# Editing a minibinder against an Ohr family peroxiredoxin

The target is an Ohr family peroxiredoxin from Lactobacillales.

Target sequence: MHNPDRTFELNIAAPGKRVENATNPEQLFAAGFSACFNSALELIKQQKNISGASTVSAQVSLYSESETSFVLGVEIEGSIEGLSLEETQELLEAAHKVCPYSKATAGNIEVTLKAVSE

Starting binder: QLLRATARVQQYGDYMVIYTRSRDKDGYESRWIIEIVREGDTTYAYIYPDDESRDNALVIVARQ

This is the structural model for those sequences.
């Protein structure tokens, strides 16, 4: 159990607003999605006996449709040492079927998957 | 596009670090680090700006 003597306040800006020294819901969403997707990918790698180190990044874009309507887009990028881009793409697609954030957003948010090189 | 946020994950066993960044349409950036450490049944999340250290982090503790 931690009882820190110094802790930053986590200030969170409203969508489409700037607040100095604050995070925002889009950063928090990207962090959650990338962590969830990374865990799903590690599960797929384990099932396929793939040991190469991998990275996952989630890019979340916020768009305004009007003053009162906002929409998100998501791109997930991933790399896996020792695999081709085609092989990596297949594993990203498999992870996408397992990831709870992918399932939660299906049919509502466009999520694209892109294998990348390191 | 009002804002773009990126989070990149690196995992080393029971340790995960997530580098988060956002940039709005005017070029203003916000960067935060999240470290997640599992020790037995307890998970610690350390959240702090990238210009600080983990020692000053907001700490969240979860038990199973």
């Amino acid at each position: 159990m931690h009882n820190p003597d110094r802790t930053f306040e986590l200030n969170i800006a409203a969508p489409g607003k700037r607040v100095e020294n604050a995070t925002n819901p889009e950063q928090l969403f990207a962090a959650g999605f990338s962590a969830c997707f990374n865990s799903a990918l590690e599960l797929i790698k384990q099932q396929k006996n793939i040991s190469g180190a991998s990275t996952v990044s989630a890019q979340v874009s916020l768009y305004s449709e009007s003053e009162t309507s906002f929409v998100l887009g998501v791109e997930i990028e991933g790399s896996i040492e020792g695999l081709s881009l085609e092989e990596t793409q297949e594993l990203l697609e498999a992870a996408h079927k397992v990831c709870p954030y992918s399932k939660a957003t299906a049919g509502n948010i466009e999520v694209t998957l892109k294998a990348v090189s390191e | 596009q009002l804002l773009r946020a990126t989070a990149r994950v690196q995992q080393y066993g029971d340790y995960m670090v997530i580098y988060t960044r956002s940039r709005d349409k005017d070029g203003y950036e916000s960067r935060w680090i999240i470290e997640i450490v599992r020790e037995g049944d307890t998970t610690y999340a350390y959240i702090y700006p990238d210009d600080e250290s983990r020692d000053n982090a907001l700490v969240i503790v979860a038990r199973q």

All structures and binding outcomes here are computed predictions, with no measurements behind them.

## 1. V9→L, R31→E, Y44→S, E52→L

Together, these edits are predicted to leave binding about the same. Binder L9 keeps valine's contacts with target S34 and N38 and reaches target A35, which binder M16 releases. The edits at 44 and 52 give up packing on target H2 and F8, so gains and losses may cancel. The starting design remains the incumbent, the best so far.

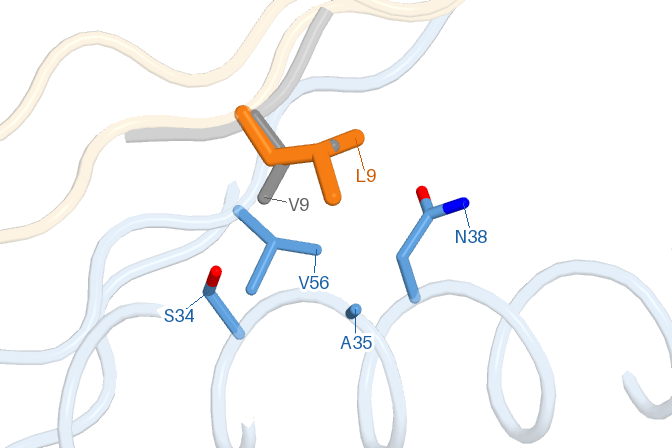
V9→L beside target S34, A35 and N38, with the old side chain gray, the new one orange and target residues blue. Each close-up shows one of several predicted models, with close polar atoms joined by dashes; the text goes by what most predictions agree on, which may be fewer bonds.

## 2. Y28→F

Predicted binding is essentially unchanged by Y28→F, and the edit is not kept. Either ring lies against target R18, suggesting that the tyrosine hydroxyl adds little.

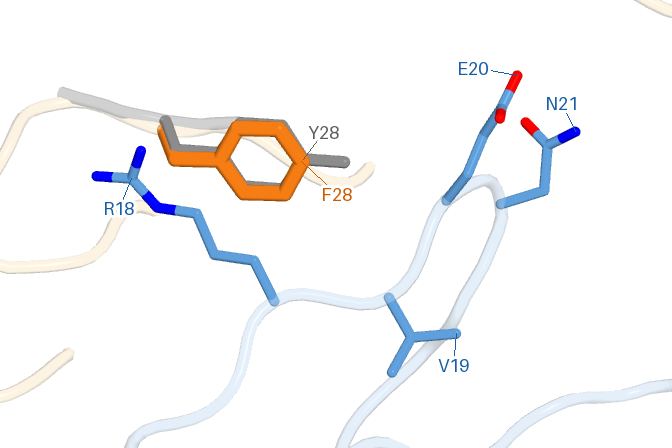
Y28→F near target R18, V19, E20 and N21.

## 3. Y28→N

Y28→N is predicted to improve binding, and this variant becomes the incumbent. The local contacts do not explain why: asparagine only grazes target R18, which also loses its salt bridge to binder D24. The benefit may lie elsewhere, as binder N56 gains a backbone hydrogen bond with target F8 and binder L3 meets target N24.

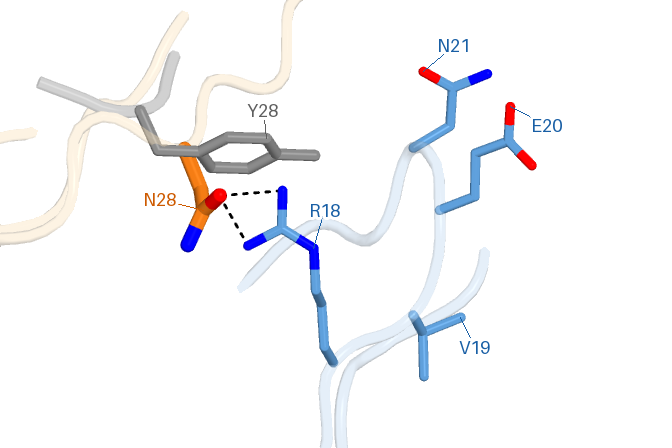
Y28→N near target R18, V19, E20 and N21.

## 4. R4→Y, A7→V, P49→K, N56→S

This combination is predicted to impair binding severely and is dropped. The variant cannot be placed reliably on the target, so its contacts are unknown. In the incumbent, binder A7 sits against target helix residues A30 and A31. A branched valine may crowd that spot, but no edit is isolated.

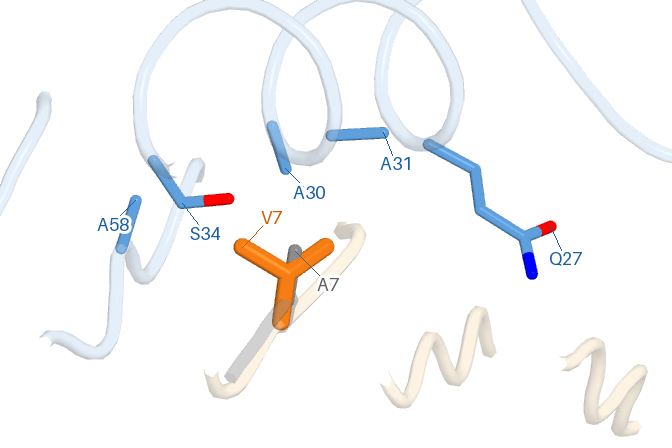
A7→V overlaid on the earlier design's pose, with target A30, A31, S34 and A58.

## 5. L2→Y, A7→V, S22→T, L58→I

These edits greatly impair predicted binding, so the incumbent stays. Again the binding geometry is uncertain. Beforehand, binder L2 rests on target L62, S64 and F70, and binder S22 hydrogen-bonds to target N24 and Q27. Sharing A7→V with the previous variant makes that edit a suspect, without proving it responsible.

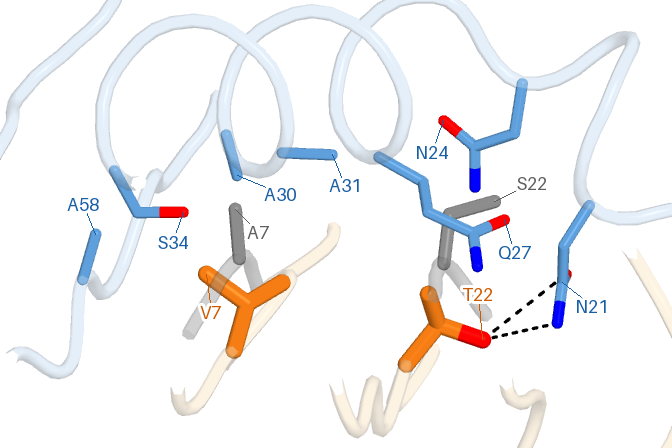
A7→V and S22→T with target N24, Q27, A30 and A31.

## 6. W32→L

W32→L is predicted to improve binding and is carried forward. On the binder's third strand, tryptophan touches target L10, T23, Q27 and L28 and hydrogen-bonds to T23. Leucine retains only the packing on target L10 and T23 but adds F8. The smaller nonpolar side chain may fit these target loops more comfortably.

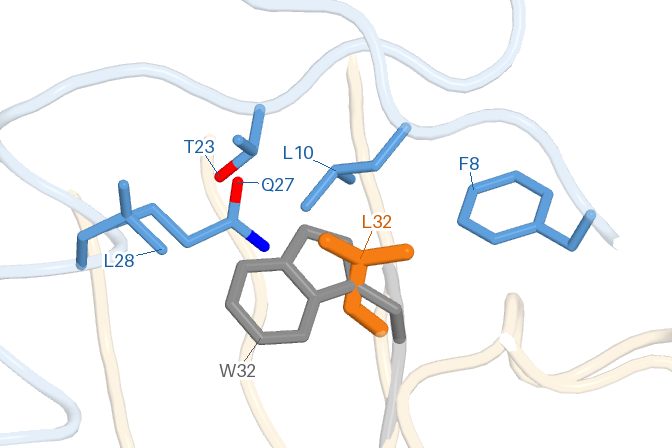
W32→L among target F8, L10, T23, Q27 and L28.

## 7. A7→N

On its own, A7→N is predicted to impair binding, and it is discarded. The backbone still pairs with target A58, but the side chain trades target A31 for S34, and binder I18 also loses that alanine. A larger polar group probably fits poorly against the helix's small methyl groups.

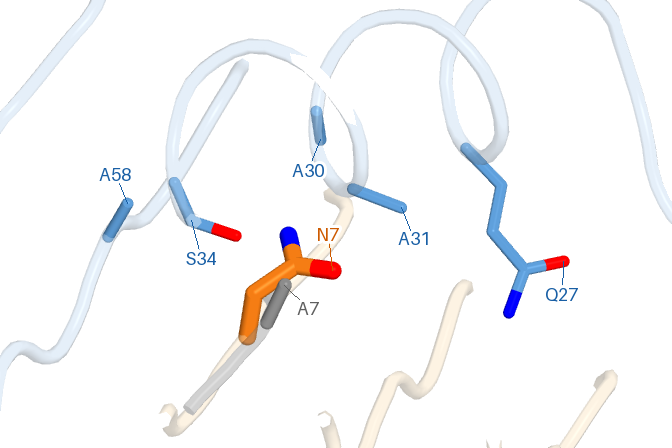
A7→N beside target A30, A31, S34 and A58.

## 8. R4→K, V9→F, I18→M, N28→E

Predicted binding is impaired by this set, which is not kept. Binder K4 and M18 preserve contact with target Q59 and A31 respectively. Binder F9 adds target A35, while E28 loosens the hold that the incumbent's N28 now has on target R18. Bulk at position 9 is one possible cause, though the edits cannot be separated.

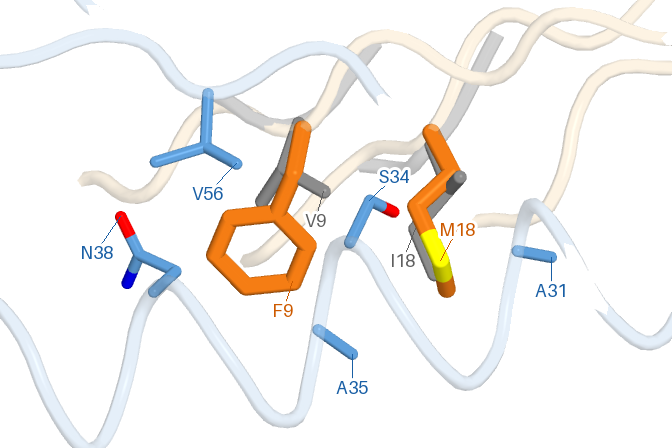
V9→F and I18→M with target A31, S34, A35 and N38.

## 9. A5→D

A5→D is predicted to impair binding sharply, leaving the incumbent in place. Alanine tucks against target E26 and Q27, and aspartate brings a negative charge next to that glutamate. Although it hydrogen-bonds to the backbone of target Q27, binder S22 and S30 lose side-chain hydrogen bonds to that residue. Repulsion and a disturbed polar network are the likely costs.

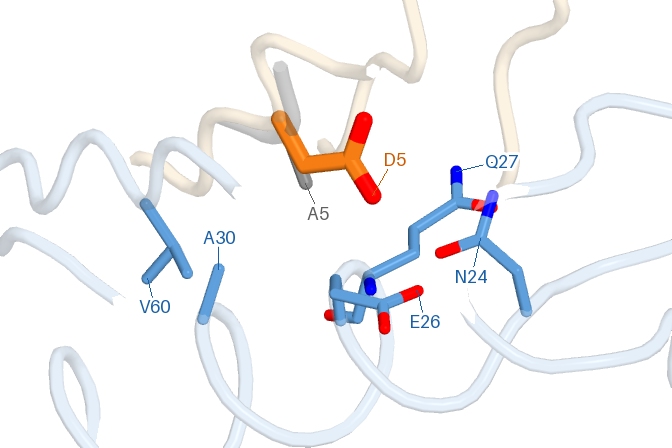
A5→D beside target E26, Q27 and V60.

## 10. D55→A

D55→A makes no real difference to predicted binding and is not adopted. With either side chain, this binder loop position merely brushes the target's N-terminus, so its charge seems unimportant.

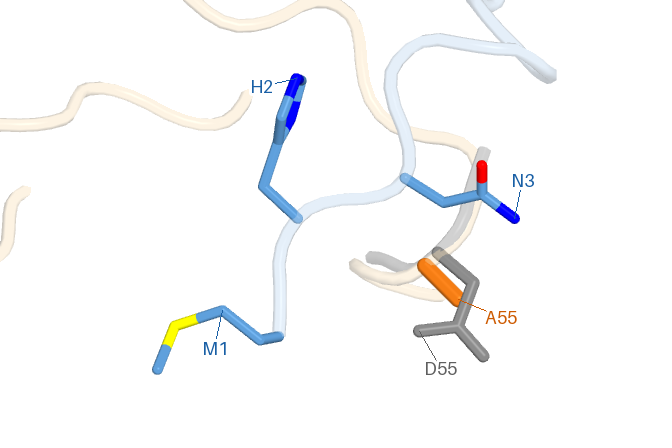
D55→A near target M1, H2 and N3.

## 11. R21→N

With R21→N, predicted binding holds level and the incumbent stands. Both residues make only glancing contact with target Q27, leaving little to gain or lose.

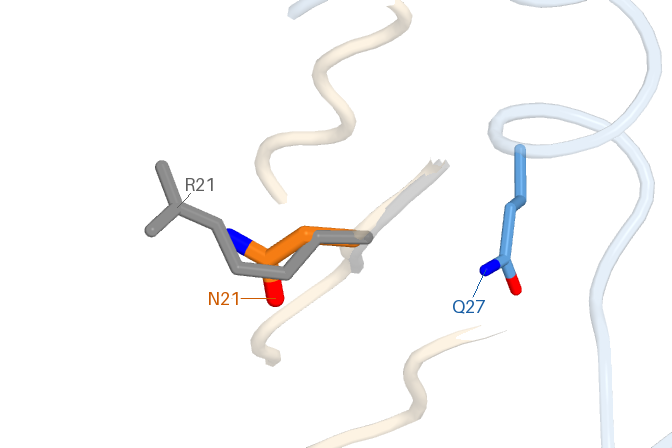
R21→N near target Q27.

## 12. V9→Y

V9→Y is predicted to impair binding and is set aside. Tyrosine keeps the backbone pairing with target V56 and the contacts with S34 and N38, and adds A35. Leucine and phenylalanine also reach target A35 in variants that bring no gain. No lost contact explains the result, though an aromatic ring may be too bulky here.

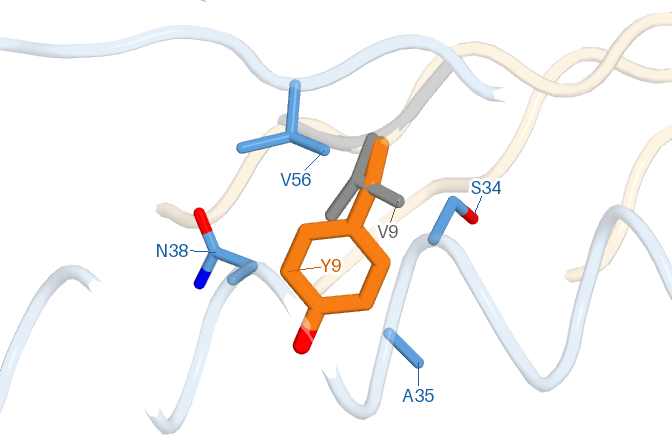
V9→Y beside target S34, A35, N38 and V56.

## 13. E52→P

Predicted binding suffers with E52→P, so glutamate stays. Neither residue holds a lasting contact with the target, and the contacts offer no explanation. Proline restricts the backbone and might distort this binder loop.

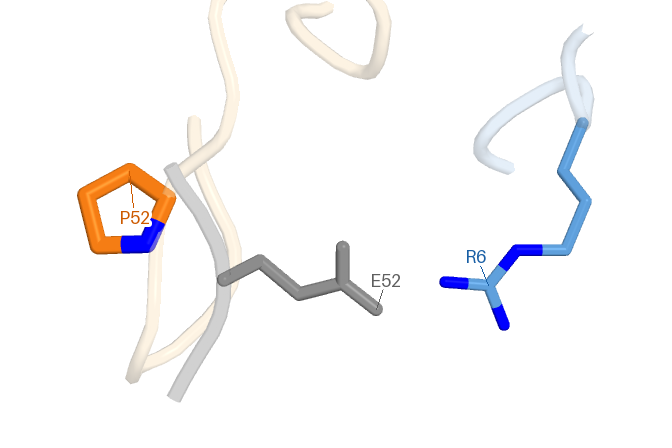
E52→P near target R6.

## 14. L3→F, M16→V, R21→M, D55→L

Combined, these edits are predicted to impair binding heavily, and none is retained. The shorter V16 on the binder loses methionine's contact with target A35. Binder F3 adds packing on target L62 but may crowd the space by N24 and E26. Binder positions 21 and 55 stay peripheral, making 3 and 16 the likelier causes, though neither is tested alone.

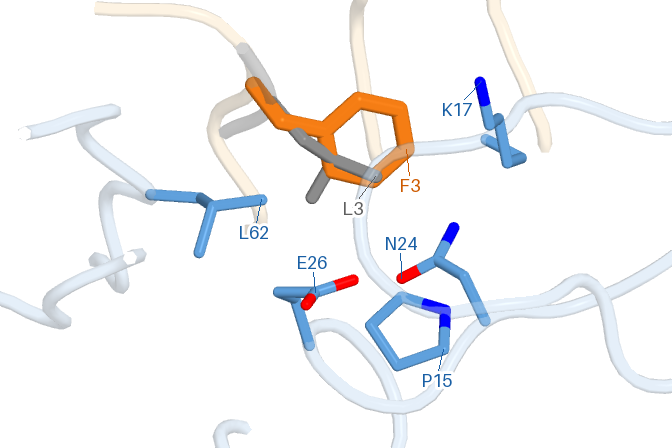
L3→F among target P15, N24, E26 and L62.

## 15. N28→F, S30→F, D51→G, E52→Y

This set is predicted to improve binding and gives the new incumbent. Binder F30 exchanges serine's side-chain hydrogen bonds for packing across target L10, N21, A22 and T23, while its backbone still bonds to target Q27. Binder Y52 reaches target F8, whereas binder F28 and G51 make no stable contact. Aromatic cover of the target's loops plausibly drives the gain, but no single edit can be credited.

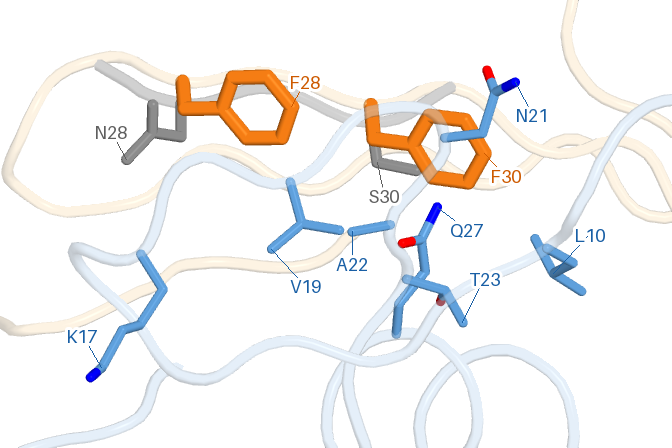
S30→F and N28→F with target L10, V19, N21, A22 and T23.

## 16. L3→R, R8→L, Y46→L, L58→K

These edits are predicted to impair binding and are not carried forward. Binder R3 gains a salt bridge to target E26 but loses P15, and binder D24 lets go of target P15 and G16. Binder K58 gives up target L10 and sits near the like-charged target R6. Binder L8 picks up target T55, and binder L46 stays clear of the interface. Lost packing and repulsion may outweigh the new polar bonds.

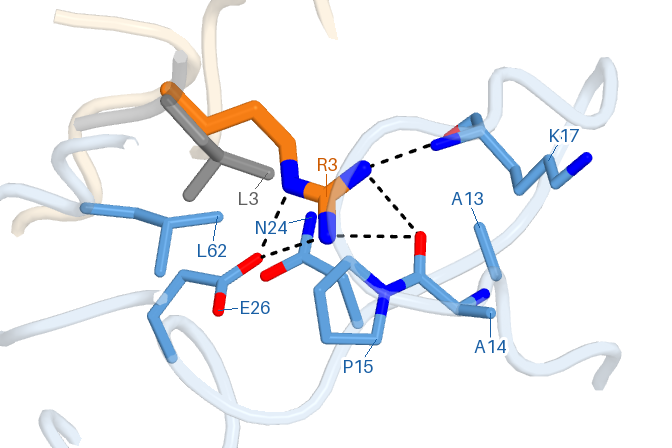
L3→R among target A14, P15, K17, E26 and L62.

## Overall best design

Variant 15 is the best, with predicted binding far better than the start. It carries Y28→F, S30→F, W32→L, D51→G and E52→Y.

Final binder: QLLRATARVQQYGDYMVIYTRSRDKDGFEFRLIIEIVREGDTTYAYIYPDGYSRDNALVIVARQ

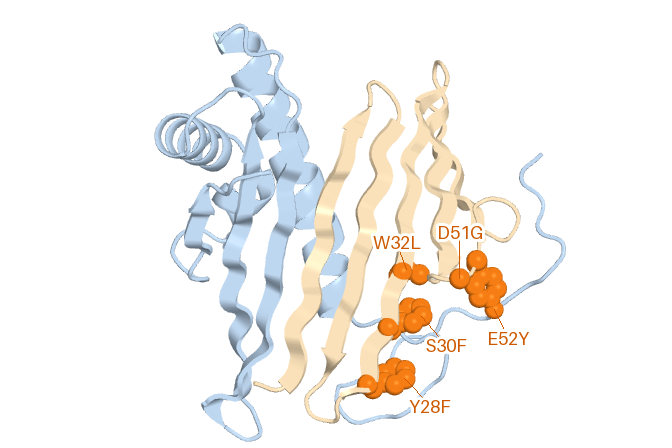
The final complex, with the target pale blue, the binder pale orange and side chains that differ from the start as orange spheres.

## What this target wants

The predictions favor a binder whose first strand pairs with target V56, A58, V60 and L62 through the backbone. Along that binder strand, they favor retaining leucines at 2 and 3, small alanines at 5 and 7 against the target helix, and a modest aliphatic residue at 9.

On the second strand, nonpolar binder M16 and I18 cover target A35 and A31, while the hydroxyls of binder T20 and S22 bond to target Q27. The target loops around F8, L10 and T23 appear to suit nonpolar and aromatic cover, supplied by binder F30, L32, Y48, P49, Y52 and L58. Of these, only L32 is supported by a single edit.

In the binder, the predictions argue against aspartate at 5, asparagine at 7, tyrosine at 9 and proline at 52. Combined edits suggest, less firmly, avoiding valine at 7, a shorter side chain at 16, and positive charge near target R6.